# Editing a nanobody against a DUF503 protein

The starting design is a 113-residue nanobody that sits against a helical face of a DUF503 domain-containing protein from Calditrichota.

Target: MIVGILELELYLSGSDSLKYKRMILRSLRDRLRKKLNVSVAETALQEKWQRARLGIAVVSNRRAHADEVLQKAFALVDSVNEAEIIDHGFEYK

Starting nanobody: DVQLQASGGGSVQAGGSLRLSCVASQNIDTLYTIGWYRQVPGSQRERVALIYEDDLIYAGSVEGRFTISRDNAKNSIYLQMNNLKPEDSAVYYCRALLGRIYWGQGTQVTVSS

Predicted complex (target, then binder):
């Protein structure tokens, strides 16, 4: 069993409140879950208006499959105008 | 590795047009995303236009004025920039995602008022 983890740090240049940030993150989380069936959570920076750290996880029998899902998750987040990826990391357990 | 070569920058008067080109070292359809970013000194790079699957995605500040397109036969994307404004002045970068982020070298766009 492989657990693939993608951590992303996001910059939300248009955010002027925690409420606005949470609305953007909720939309992104829902899209990730629906399209890719991954687990998603904000893992740090909860008090920052313009920053977020997002954790994305998938369970698979094969590392190549977990990697493909996480690459697609990376691309989906990369496509969102309201957030910019400023740091990322992959981990497999 | 994905190699990206950007060109087409230059100086124009406000209201003018420029067309940027980016040649990739592999077929555009093999990339998860590919597009254009820009950076003004002292600021973070900002997304200008992106190709994601069949979608063309634009920053609000350029929508209706800029058009991204691709030519898969030439492994190329383009950015047609119309009705240029002084605030569009920046270094423009081609960027692709395939397992990681790849950047081309920048091309300077300068718009005089």
């Amino acid at each position: 069993m492989i657990v693939g983890i993608l951590e992303l740090e996001l910059y939300l240049s248009g955010s002027d409140s925690l409420k606005y940030k949470r609305m953007i993150l909720r939309s992104l989380r829902d899209r990730l879950r629906k399209k890719l069936n991954v687990s998603v959570a904000e893992t740090a920076l909860q008090e920052k208006w313009q920053r977020a750290r997002l954790g994305i996880a998938v369970v698979s029998n094969r590392r190549a499959h977990a990697d493909e899902v996480l690459q697609k998750a990376f691309a989906l987040v990369d496509s969102v105008n309201e957030a910019e990826i400023i740091d990322h990391g992959f981990e497999y357990k | 590795d994905v190699q990206l070569q950007a060109s087409g920058g230059g100086s124009v008067q406000a209201g003018g047009s420029l067309r940027l080109s980016c040649v990739a070292s592999q077929n555009i359809d093999t990339l998860y995303t590919i597009g254009w970013y820009r950076q003004v000194p002292g600021s973070q790079r900002e997304r200008v236009a992106l190709i994601y699957e069949d979608d063309l995605i634009y920053a609000g500040s350029v929508e209706g004025r800029f058009t991204i397109s691709r030519d898969n036969a030439k492994n190329s994307i383009y950015l047609q920039m119309n009705n240029l404004k002084p605030e569009d002045s920046a270094v423009y970068y081609c960027r692709a995602l395939l397992g990681r982020i790849y950047w081309g070298q920048g091309t300077q766009v300068t718009v005089s008022s």

Numbering runs sequentially along each chain, without an antibody scheme. The binder's CDR1 and CDR3 lie along target Q71, F74 and A75, while CDR2 reaches target K35, L76, S79 and N81. Binder T33, Y37, R47 and R95 gather around target D78.

All structures and effects on binding here are computed predictions, not measurements. Each step edits the parent, the best binder so far.

## 1. T33V, Y52R, G99T

Problem: T33 hydrogen-bonds to target D78, Y52 covers target A75, L76 and S79, and G99's backbone bonds to target Q71. Do these edits make predicted binding better or worse?

Solution: Far worse. No reliable pose emerges. Losing T33's hydroxyl or Y52's ring could be responsible, but the edits cannot be separated.

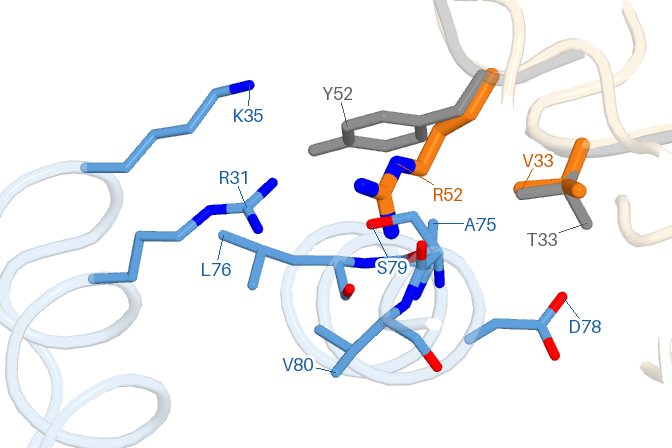
Y52R and T33V overlaid on the parent's pose near target K35, A75 and D78, with old side chains gray, new ones orange and target residues blue. Only one of the repeated predictions is pictured each time, with dashes for its possible hydrogen bonds; the description keeps to bonds found in a majority of the models.

## 2. I28V, D54E, G99W

Problem: I28 and D54 make no lasting target contact, and G99 offers only its backbone bond. What outcome would you anticipate?

Solution: A predicted improvement, making this the parent. W99 keeps the bond and packs against target D67 and Q71, although Y37 loses target D78. The large ring is the likeliest contributor, since V28 and E54 stay out of contact, but it is not tested alone.

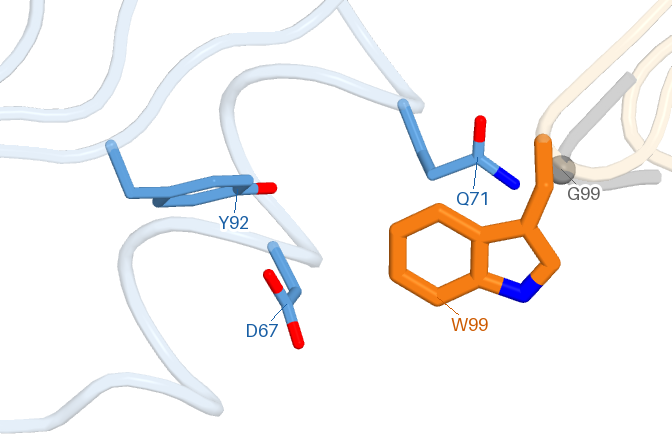
G99W beside target D67, Q71 and Y92.

## 3. I34L

Problem: I34, in CDR1, has no stable contact with the target. Would binding suffer with leucine?

Solution: No, predicted binding improves greatly, and L34 is carried forward. It makes no stable contact either, so contacts do not explain the gain. It may settle the neighboring T33 through internal packing.

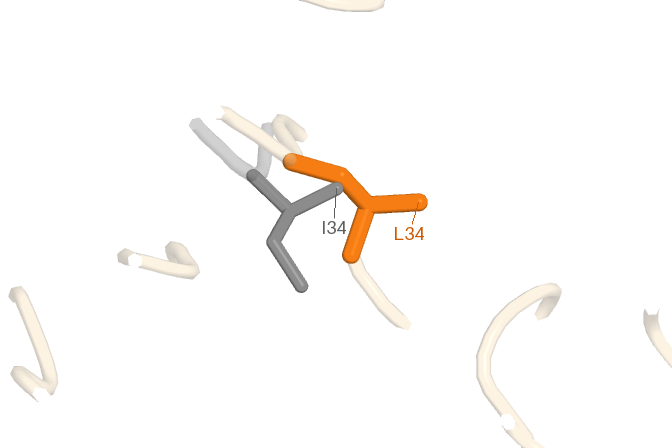
I34L, with no target residue close enough to draw.

## 4. L50Y, E53Y, R95K

Problem: L50 rests on target S79, while E53 and R95 form salt bridges with target K35 and D78. How does the variant compare with the parent?

Solution: It is predicted to bind far worse. Y50 and K95 keep their partners, but Y53 trades its salt bridge for packing on target K72. T33 and R47 lose hydrogen bonds to target D78, suggesting a disturbed polar network.

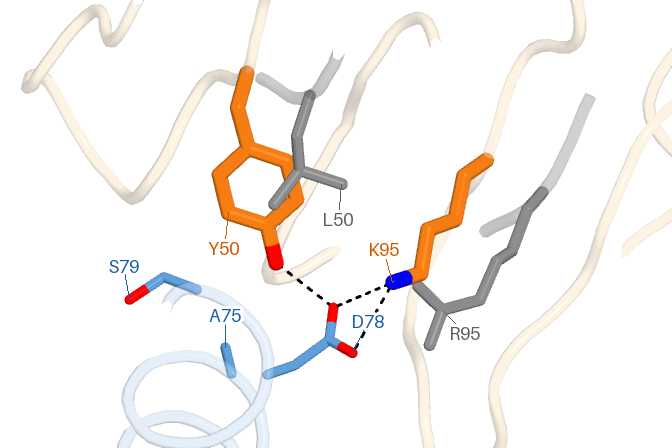
L50Y and R95K near target A75, D78 and S79.

## 5. T33M

Problem: T33 nestles against target A75 and D78, hydrogen-bonding to the latter. Does methionine tighten or loosen binding?

Solution: It loosens it sharply in the prediction, leaving no dependable pose. Methionine is longer and lacks a hydroxyl, so it probably suits this close, polar site poorly.

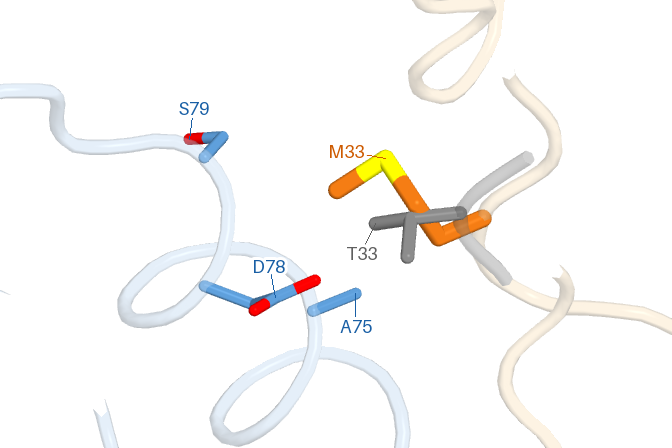
T33M near target A75, D78 and S79.

## 6. R100I

Problem: R100 only grazes target F74 and H88. Is isoleucine better or worse?

Solution: Far worse, as modelled. I100 packs against target H88, but W99 loses its backbone bond to that residue. The branched side chain may shift CDR3.

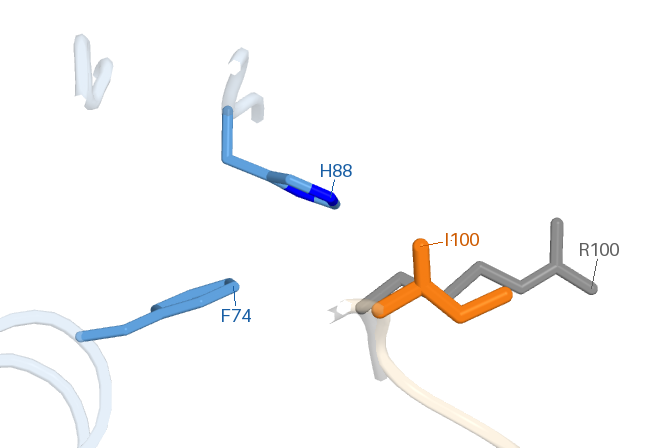
R100I beside target F74 and H88.

## 7. Y52A, R95E, W99Y

Problem: Y52 lies across target A75, L76 and S79, R95 pairs with target D78, and W99 covers target D67, Q71 and F90. What would you expect?

Solution: A steep predicted decline, with no trustworthy pose. E95 would put like charges together at target D78, and both other side chains shrink. Any of these could contribute.

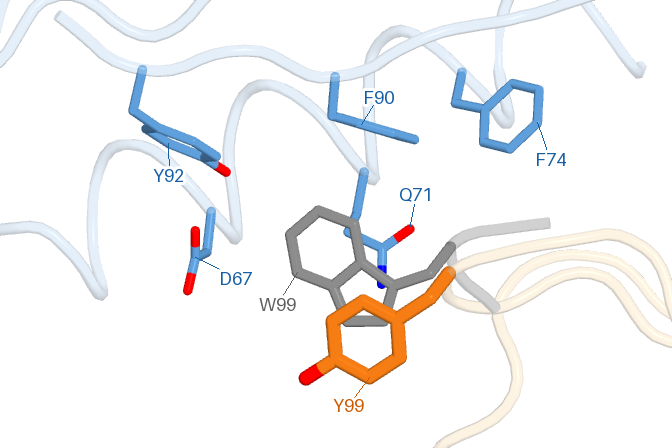
W99Y overlaid on the parent's pose near target D67, Q71 and F90.

## 8. I101Y

Problem: I101 just brushes target D78. Would tyrosine hurt binding?

Solution: No, computed binding improves, and Y101 joins the parent. It packs against target F74 and D78 and hydrogen-bonds to D78, while binder R47 gains a salt bridge there. A ring tipped with a hydroxyl seems well matched to neighboring aromatic and acidic residues.

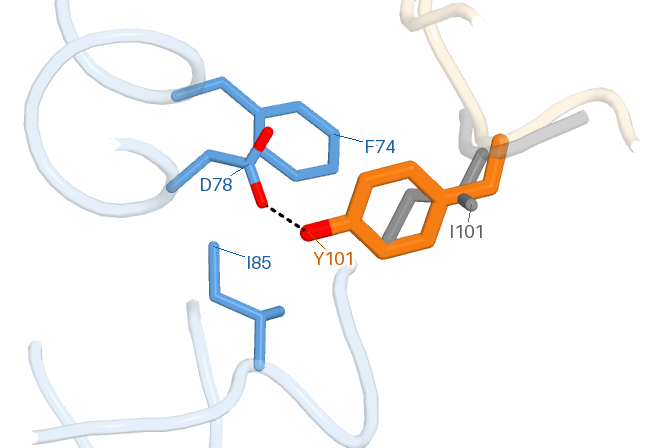
I101Y among target F74, D78 and I85.

## 9. Y52N

Problem: Y52 hydrogen-bonds to target K35 and spans target A75, L76 and S79. How does asparagine compare?

Solution: It is predicted to bind far worse. N52 scarcely reaches target A75 and S79, and T33 loses its bond to target D78. Tyrosine's broad ring apparently supports its neighbors' contacts too.

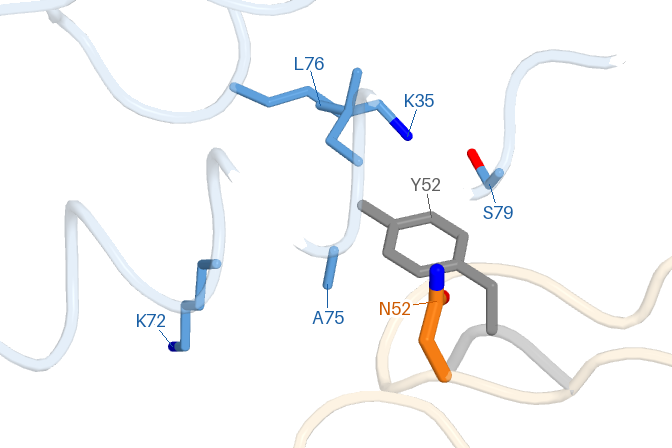
Y52N near target K35, A75, L76 and S79.

## 10. L50F

Problem: L50 leans on target S79. Does phenylalanine tighten or loosen binding?

Solution: It loosens it, by the look of the prediction. F50 keeps the contact, but I57 loses target S79 and Y58 loses target N81. The extra bulk may nudge CDR2 away.

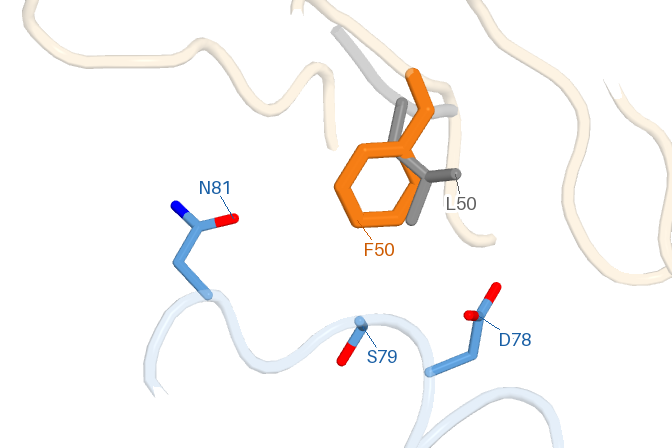
L50F near target D78, S79 and N81.

## 11. Y58P

Problem: Y58's backbone hydrogen-bonds to target N81. Is proline better or worse?

Solution: Neither; predicted binding is about equal, and the parent stays. P58 only skims target N81, and Y52's bond to target K35 also disappears. These bonds seem dispensable.

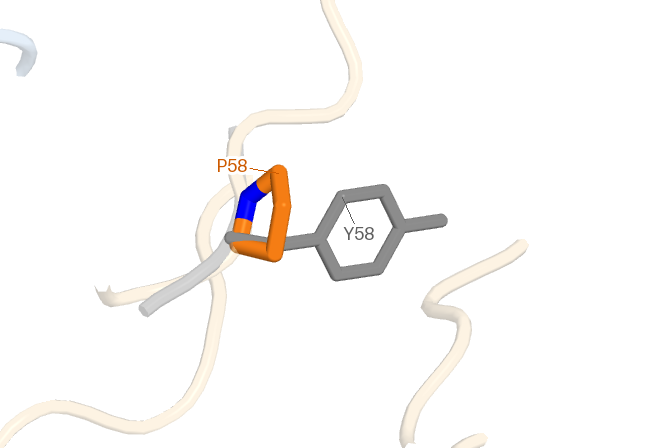
Y58P, with no target residue within drawing range.

## 12. I57T, L97N, W99K

Problem: I57 touches target S79, L97 covers target F74, A75 and D78, and W99 lies on target D67, Q71 and F90. What outcome would you anticipate?

Solution: A large predicted decline, without a credible pose. All three edits replace hydrophobic packing surface with polar groups, which plausibly weakens the interface.

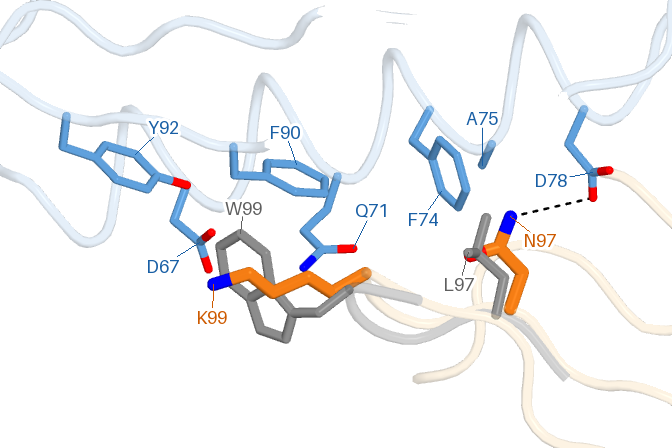
W99K and L97N near target D67, Q71, F74 and A75.

## 13. T33I, Y52R, E53L

Problem: T33 bonds to target D78, while Y52 and E53 both engage target K35. Would binding suffer?

Solution: Yes, badly, according to the prediction, and no pose is convincing. The edits remove a hydroxyl, a ring and a salt bridge, and R52 may repel target K35.

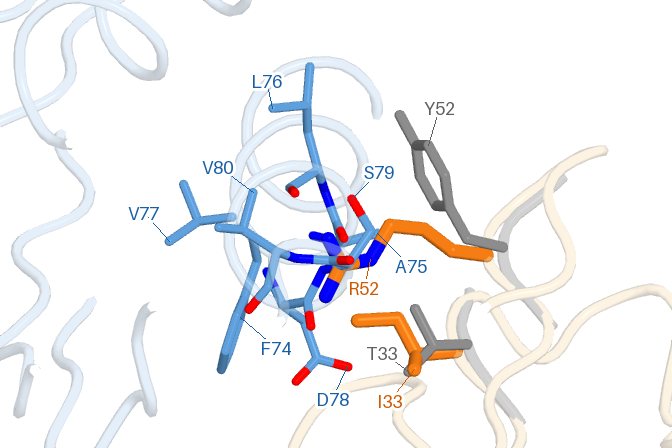
Y52R and T33I overlaid on the parent's pose near target A75, L76, D78 and S79.

## 14. Y58H

Problem: Y58 meets target N81 through its backbone. How does histidine compare?

Solution: It is expected to bind comparably, so Y58 stays. H58 holds no lasting contact. As with proline, this position seems to contribute little.

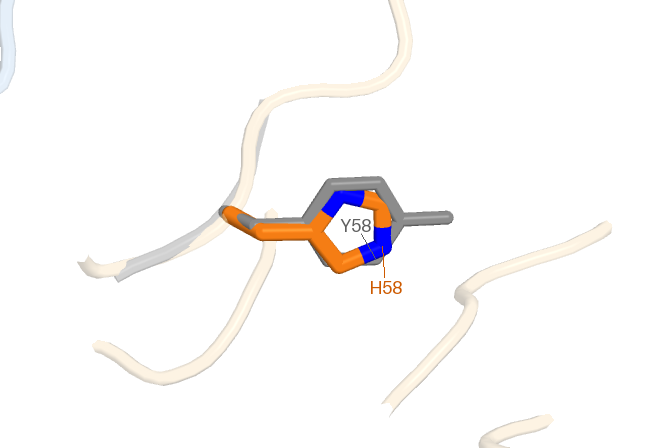
Y58H, with no target residue near enough to show.

## 15. T33S, R95K, W99S

Problem: T33 and R95 hold target D78, and W99 packs against target D67, Q71 and F90. Is binding tightened or loosened?

Solution: Greatly loosened in the model, with no reliable pose. The first two edits preserve hydroxyl and charge, making the lost tryptophan a suspect, though the decline in step 4 also involves K95.

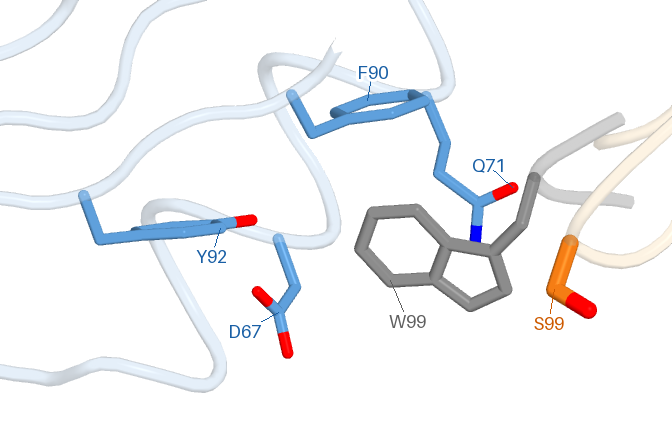
W99S overlaid on the parent's pose near target D67, Q71 and F90.

## 16. L50G

Problem: L50 sits against target S79. Is glycine better or worse?

Solution: Worse, by prediction. G50 loses the contact, and L97 slips off target D78. Since phenylalanine also falls short, leucine's intermediate size and shape probably fit best.

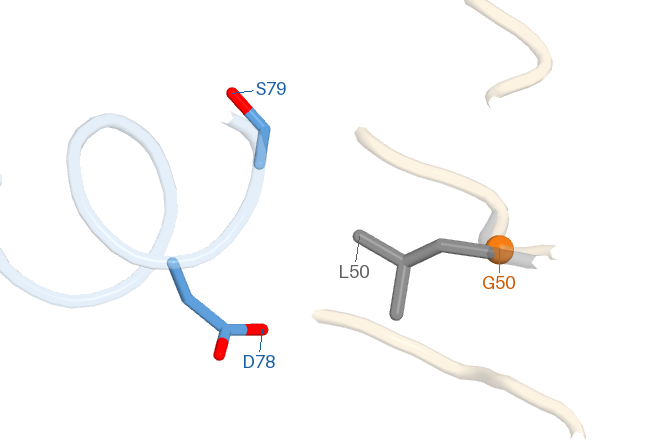
L50G beside target D78 and S79.

## 17. L50I, R100K, Y101K

Problem: L50 touches target S79, R100 brushes target F74 and H88, and Y101 engages target F74 and D78. What would you expect?

Solution: A large predicted decline. The pose shifts, none of the new residues holds a contact, and R47 loses its salt bridge. Positive charge alone seems a poor substitute for Y101, though the other edits may share the cost.

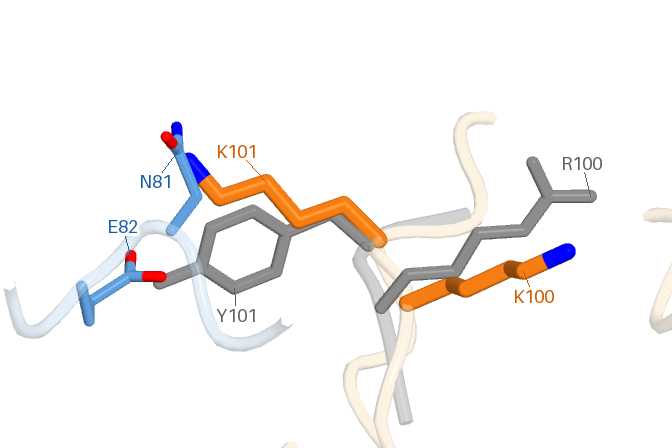
Y101K and R100K near target N81 and E82, with the parent overlaid on the new pose.

## 18. L98Y, W99G, Y101I

Problem: L98 grazes target Q71, W99 covers target D67, Q71 and F90, and Y101 holds target F74 and D78. Would binding suffer?

Solution: Yes, predicted binding falls sharply. Y98 adds little, G99 keeps only a backbone bond to target Q71, and I101 merely skims target F74 and I85. Undoing both aromatic additions likely explains the loss.

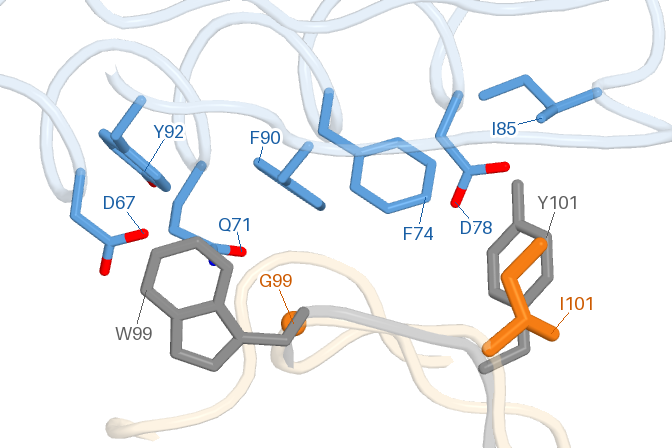
W99G and Y101I near target Q71, F74, D78 and F90.

## What this target wants

The best design comes from step 8 and carries I28V, I34L, D54E, G99W and I101Y. It has a confidently modelled interface and is predicted to bind far better than the start.

Final nanobody: DVQLQASGGGSVQAGGSLRLSCVASQNVDTLYTLGWYRQVPGSQRERVALIYEEDLIYAGSVEGRFTISRDNAKNSIYLQMNNLKPEDSAVYYCRALLWRYYWGQGTQVTVSS

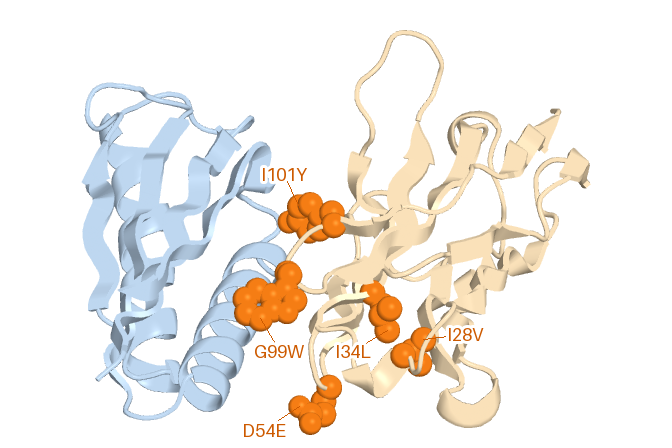
The final complex, with the target pale blue, the binder pale orange and changed side chains as orange spheres.

The predictions favor surrounding target D78 with hydroxyls from binder T33 and Y101 and positive charges from R47 and R95. Around that center they favor broad packing: Y52 over target A75, L76 and S79, L97 over target F74 and A75, and W99 over target D67, Q71 and F90. Binder E53 complements target K35, although its contribution is never isolated.

They also favor leucine at binder positions 34 and 50 and arginine at 100, despite few or no direct contacts, while position 58 tolerates change. They argue against a long nonpolar residue at 33, a ring or glycine at 50, isoleucine at 100, and giving up the aromatic rings at 52, 99 and 101.